Side-chain swaps in a nanobody against a bacterial microcompartment protein

The target was a bacterial microcompartment protein homohexamer.

Target sequence: MNNALGLVETKGLVGAIEAADTMVKSANVQLVGYEKIGSGLITVMVRGDVGAVKAAVDAGSAAASAVGEVKSCHVIPRPHSDVEAILPKSA

Starting nanobody, numbered sequentially rather than by an antibody scheme: QLQLVESGGGLVQAGGSMRLSCAASGSSDDDPMGWHRQAPGKQRELVAAIFDEKSLYDDSVKGRFTISRDNTKNTVYLQMNSLKVEDTAVYYCAREAESETEPDYWGQGTQVTVSS

The predicted pose of the binder on its target:
Amino acid sequence: MNNALGLVETKGLVGAIEAADTMVKSANVQLVGYEKIGSGLITVMVRGDVGAVKAAVDAGSAAASAVGEVKSCHVIPRPHSDVEAILPKSA
Amino acid sequence: QLQLVESGGGLVQAGGSMRLSCAASGSSDDDPMGWHRQAPGKQRELVAAIFDEKSLYDDSVKGRFTISRDNTKNTVYLQMNSLKVEDTAVYYCAREAESETEPDYWGQGTQVTVSS
């Protein structure tokens, strides 16, 4: 099942760029997009199989921490169908 | 002193292509840089950003726009393909802040108008 959602939240855009790059290179995940949360926070989101998403979030947050501040990261293995309404449009 | 000067904007037909340039005198190779745009009546939004040859794109332009950097010319580019009327906006070059989502320097902007 490729419905898992991974999130890495950083303070600032530089960390978000690093997280996004690392997540898609480290595992078979699709970058869904990013959202500016406010107060300088930005969240990068990926989707895929739960194992792949966990691996991506681990690697992405570690890489982002080297260039900036990671505020949080989360894996949602089976997001509710209503979650789709709040995600960025996929490419 | 950092100065950001955009060029390359103008009128283009839908489906066409355009390349914007940002002469970034005073920037360093490691400065995170970005392109933002502001359509009439809308807020300025991030289009693309580049840091250490890594890039992040807004979903609305992914697959159509490419940000790049030529450090020998201190220039950042935005290649825009498959242009749509909704891409019409003033495009701004910016130096992105390391720990914030808002840039710490802005260019003056260049108008891009996409006609159908």

All structures and binding effects described here were computed predictions, not laboratory measurements.

1. The first swap, D52→R, changed a CDR2 aspartate that had no lasting contact with the target. Placed in the starting design, it shifted predicted binding favorably, and this variant became the parent, the design on which further swaps were built and judged. The arginine found no stable partner either, so direct contacts did not explain the gain.

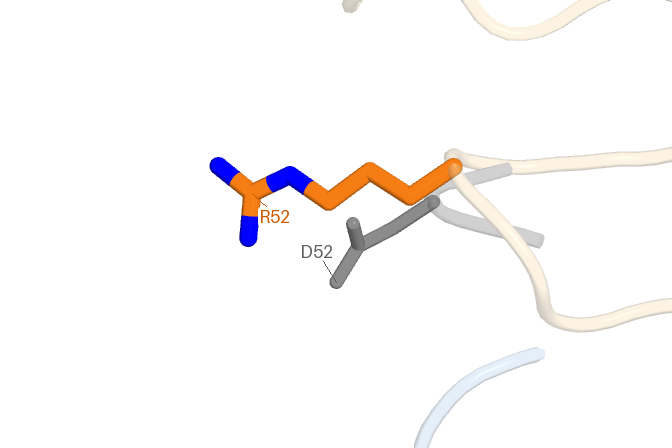
D52→R, with the old side chain gray and the new one orange; target residues, blue in close-ups, are too distant to appear. These views use one predicted model apiece and draw its polar contacts as dashes; only those that persist from model to model count as bonds in the text.

2. E96→D shortened a CDR3 glutamate that rested against target L13. The swap was predicted to impair binding severely, and the parent was kept. The nanobody could no longer be placed reliably on the target. Since the charge was unchanged, glutamate's extra reach may have been what mattered.

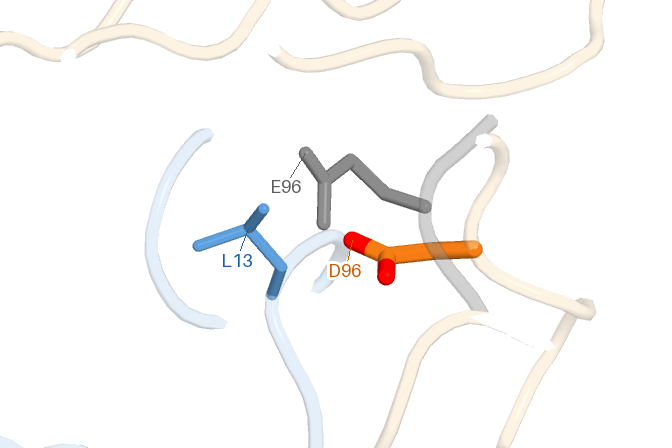
E96→D beside target L13.

3. E98→S replaced a CDR3 glutamate that only grazed target K11, G12, L13, V14 and V67. With this swap, binding was expected to be badly compromised, so it was dropped. Serine kept just a faint touch on K11 and V14, suggesting that a smaller side chain left a loosely filled space emptier still.

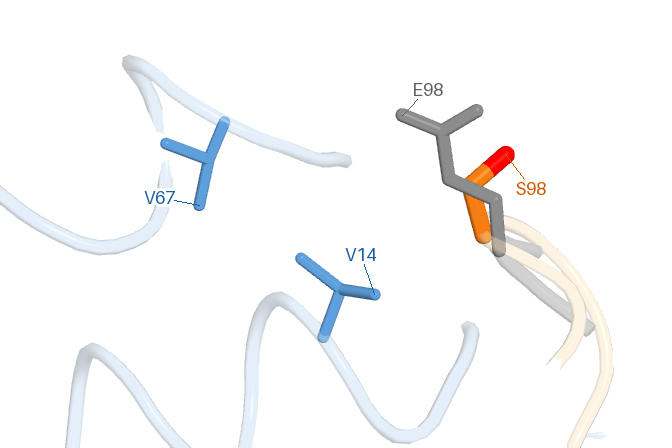
E98→S with target V14 and V67.

4. F51→V removed a CDR2 ring that lay against target V14, I17 and V67. Following the swap, predicted binding was greatly reduced, and F51 stayed. No dependable bound arrangement emerged. Valine, though hydrophobic, was probably too short to span this nonpolar patch on the target's helices.

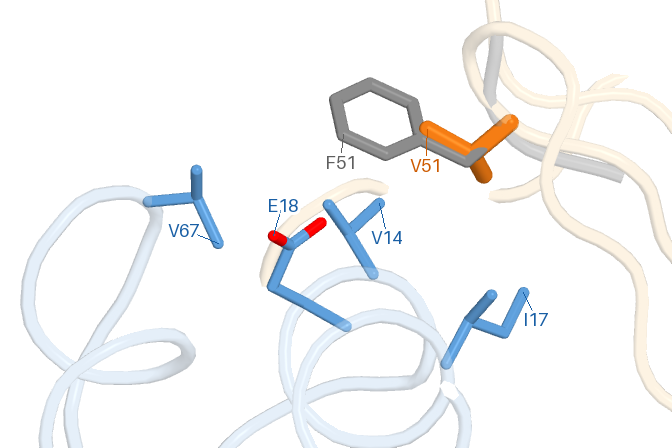
F51→V among target V14, I17, E18 and V67.

5. K54→R exchanged a CDR2 lysine that leaned on target E18 and D21 and formed a salt bridge with E18. The variant was predicted to bind far less tightly than the parent and was set aside. Its position on the target was uncertain, but positive charge alone seemed insufficient here.

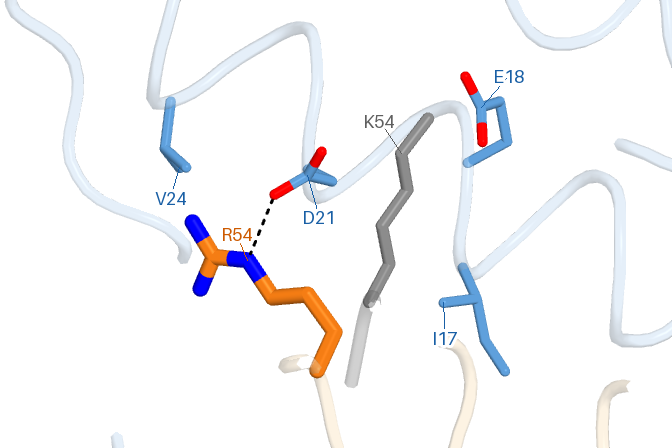
K54→R with target I17, E18, D21 and V24.

6. E100→P altered a CDR3 glutamate that, in this parent, brushed target G12, L13 and G40. The swap shifted modelled binding unfavorably and was not kept. Proline skimmed target S39 and G40, while binder T101 lost its contact with target K36. Proline restricts the backbone and lacks an amide hydrogen, either of which could have disturbed the loop's fit.

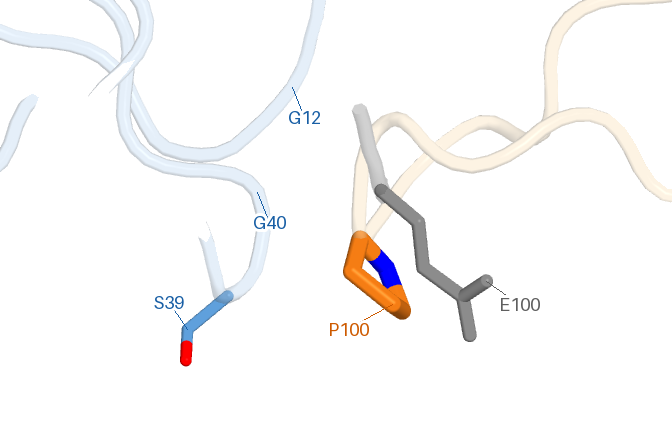
E100→P near target G12, S39 and G40.

7. E98→W put a large aromatic group in place of the glutamate that lightly touched target K11, G12, L13, V14 and V67. It was predicted to improve binding, and it joined R52 in the parent. Tryptophan settled against target V14, binder S99 gained a backbone hydrogen bond to target K11, and binder E102 formed a salt bridge with target K36. Covering the nonpolar valine may have helped seat the surrounding loop.

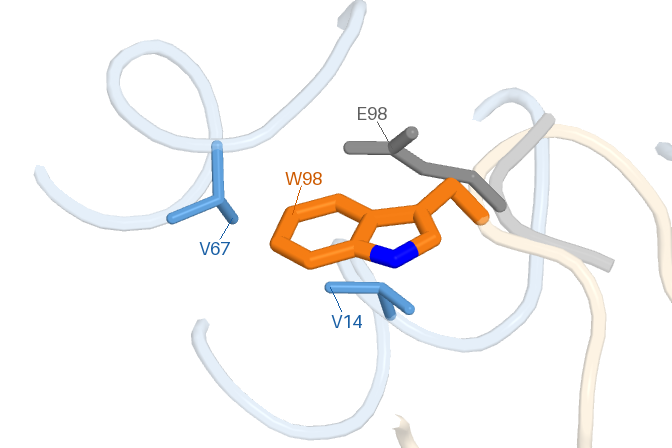
E98→W with target V14 and V67.

8. E100→D shortened a glutamate that now made a salt bridge with target K11 and a backbone-to-backbone hydrogen bond with target L13. With the swap made, binding was expected to improve, and D100 was carried forward. Aspartate kept the backbone bond but not the bridge, and the bridge from binder E102 to target K36 also disappeared. The contacts did not account for the gain, though a shorter side chain might have suited the loop's shape.

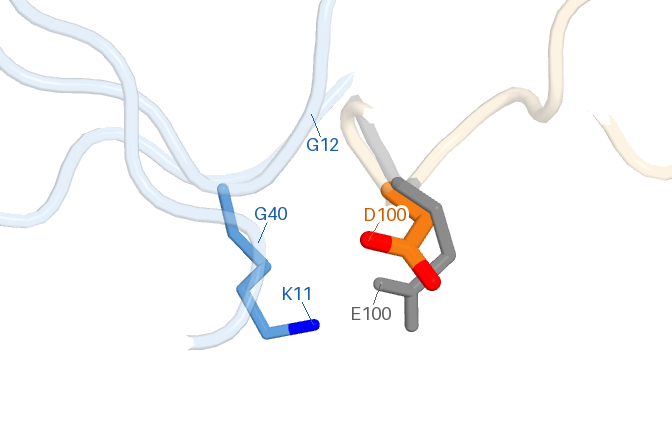
E100→D near target K11, G12 and G40.

9. A97→E added length and charge at a CDR3 alanine in marginal contact with target L13 and V14. After this swap, computed binding was reduced, and the parent stood. Glutamate touched the same residues just as lightly, while binder F51 lost contact with target V67. The extra bulk may have displaced neighboring residues.

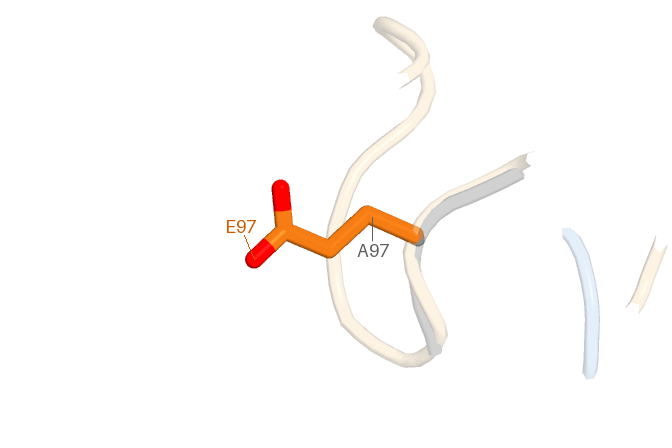
A97→E, with no target residue near enough to draw.

10. D58→L replaced a CDR2 aspartate that sat against target Y34 and hydrogen-bonded to it. The variant was predicted to bind less tightly than the parent and was discarded. Leucine scarcely reached Y34, and although binder L46 gained a backbone hydrogen bond to that tyrosine, binder F51 parted from target V67. Losing aspartate's hydrogen-bonding group was a likely cost.

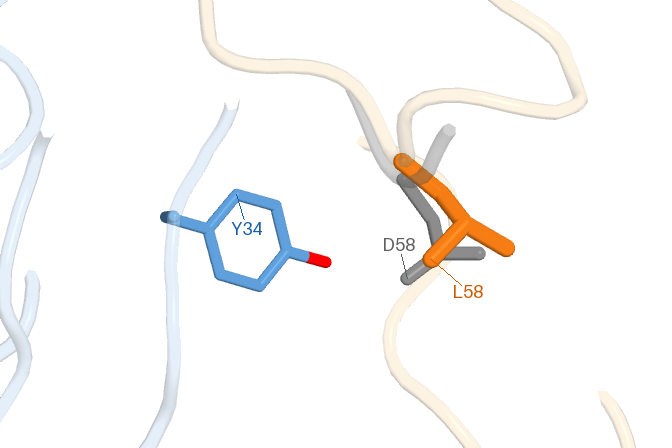
D58→L beside target Y34.

11. A97→V introduced a branched side chain where alanine had grazed target L13 and V14. In the parent, it shifted predicted binding sharply for the worse, so alanine remained. Valine brushed only L13, and binder F51 again lost target V67. Because valine is uncharged, crowding seemed a better shared explanation than charge for this step and step 9.

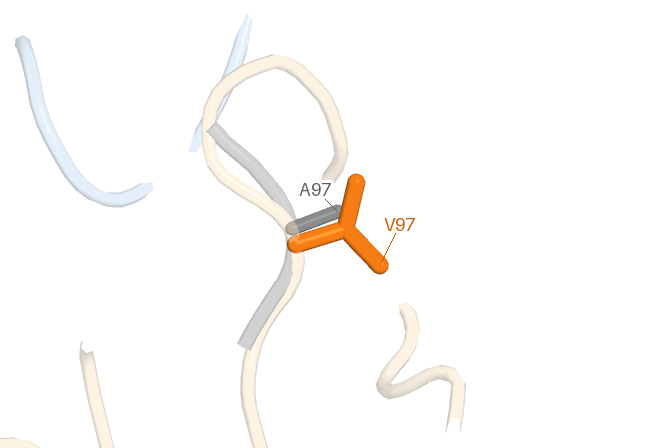
A97→V, with no target residue close enough to show.

12. D58→F placed a ring where aspartate had touched and hydrogen-bonded to target Y34. This was predicted to weaken binding greatly and was not adopted. Phenylalanine did lie against Y34, and binder E102 regained its bridge to target K36, but binder L46 lost contact with Y34. As with leucine, nonpolar surface appeared to be a poor substitute for the hydrogen bond.

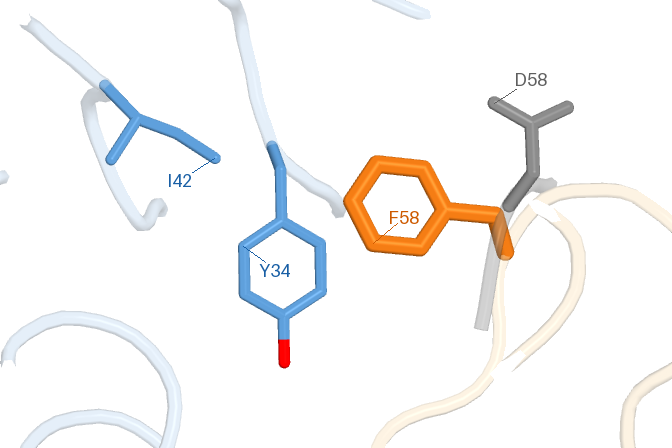
D58→F with target Y34 and I42.

13. P32→Y enlarged a CDR1 proline that nestled against target V14. With tyrosine there, binding was expected to be severely compromised, and the parent was unchanged. The complex was too uncertain for contacts to be read. The swap may have cost the loop a compact, constrained shape that fitted V14.

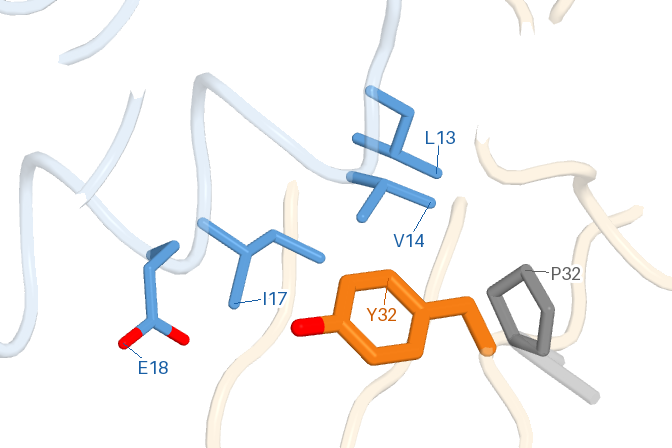
P32→Y among target L13, V14, I17 and E18.

14. D100→G removed the side chain from a residue whose backbone hydrogen-bonded to that of target L13. Following the swap, modelled binding fell steeply, and D100 was retained. The backbone bond survived, but binder S99 lost its bond to target K11, and binder F51 left target V67. Glycine's flexibility perhaps loosened a loop that proline had constrained unsuitably.

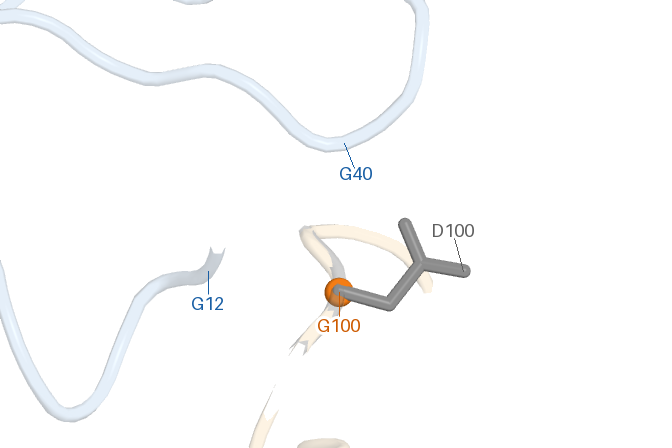
D100→G near target G12 and G40.

15. P32→V exchanged the proline resting on target V14 for a nonpolar residue of similar size. The variant was predicted to bind much less tightly than the parent and went no further. Valine still met V14, and binder W98 gained a hydrogen bond to the backbone of target V67. However, binder F51 lost V67 and binder S99 lost its bond to target K11. Taken with step 13, this suggested that proline's ring geometry mattered beyond its size.

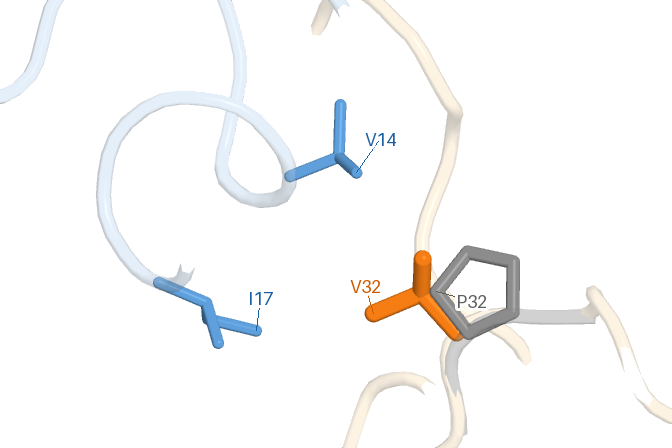
P32→V with target V14 and I17.

16. K54→Y put a neutral ring in place of the lysine that lay along target E18 and D21 and paired with E18's charge. Introduced into the parent, it shifted computed binding strongly downward and was rejected. No trustworthy placement of the nanobody resulted. Tyrosine cannot form the salt bridge and probably fitted this acidic stretch of helix poorly.

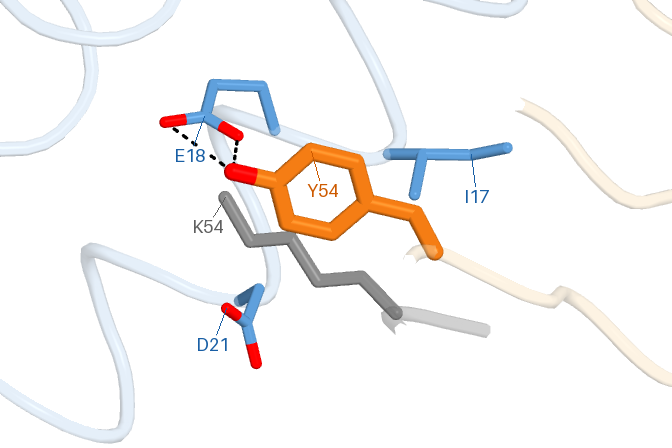
K54→Y with target I17, E18 and D21.

17. K54→R was tried in the parent now carrying W98 and D100, where lysine still contacted target E18 and D21 and bridged to E18. It was predicted to impair binding heavily, and K54 stayed. Arginine lay against both acids and formed salt bridges with them, so the contacts did not explain the loss. Lysine's slimmer tip may simply have fitted better.

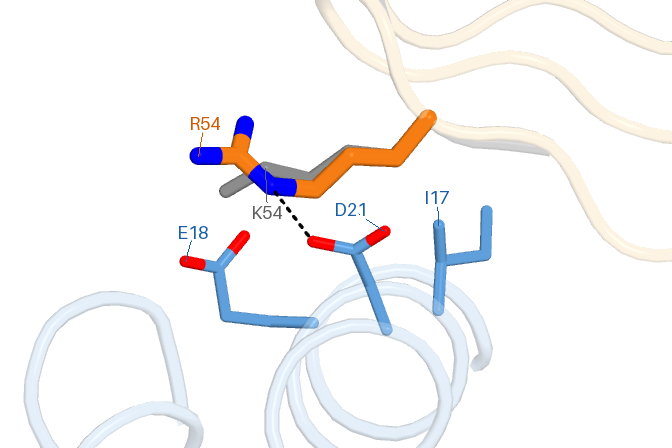
K54→R with target I17, E18 and D21.

18. A97→I set a larger hydrophobic group at the alanine that skimmed target L13 and V14. With this swap, binding was expected to suffer, and it was left out. Isoleucine only grazed L13. Binder W98 reached target V67 and binder E102 bridged to target K36, but binder F51 lost V67, as with every replacement tried here. Crowding remained plausible, although size alone could not explain why valine fared worse.

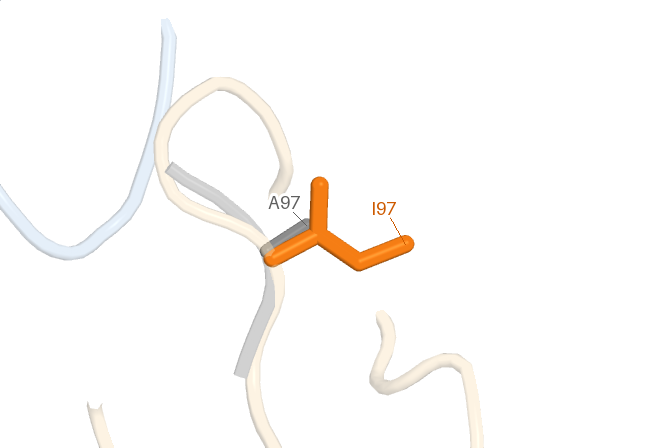
A97→I, with no target residue within drawing range.

The best design overall carried D52→R + E98→W + E100→D. It was predicted to bind far better than the starting nanobody, with a confidently modelled interface.

Its sequence: QLQLVESGGGLVQAGGSMRLSCAASGSSDDDPMGWHRQAPGKQRELVAAIFREKSLYDDSVKGRFTISRDNTKNTVYLQMNSLKVEDTAVYYCAREAWSDTEPDYWGQGTQVTVSS

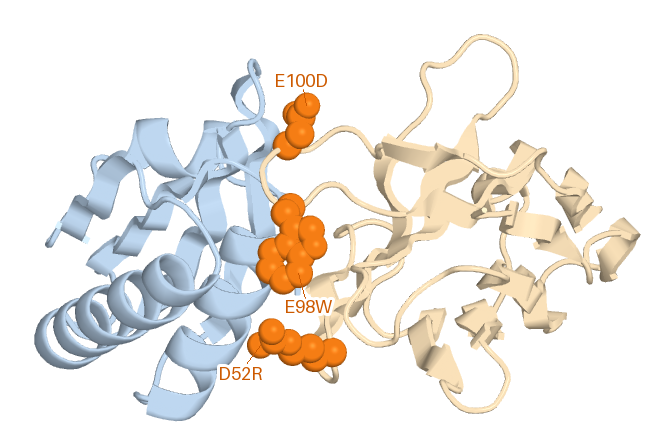
The whole final complex, with the target pale blue, the binder pale orange and side chains that differ from the start as orange spheres.

The predictions favored a binder that covered the target's nonpolar helical patch of L13, V14, I17 and V67. That meant large aromatic side chains at binder positions 51 and 98, proline at 32 and full-length glutamate at 96. Around this patch, they favored lysine at 54 against target E18 and D21, and a hydrogen-bonding aspartate at 58 against target Y34. Binder CDR3 did best with a small alanine at 97 and aspartate at 100, with backbone hydrogen bonds linking S99 and D100 to target K11 and L13. Arginine was preferred to aspartate at 52 without any direct contact. Binder L46, A49, L56, D59 and T101 also lined the interface but were never varied.

The predictions disfavored shrinking binder residues 51, 96 or 98, enlarging 97, making 58 nonpolar, and putting glycine or proline at 100. Even conservative-looking swaps at 32 and 54 were costly, and an added salt bridge was no assurance of better predicted binding.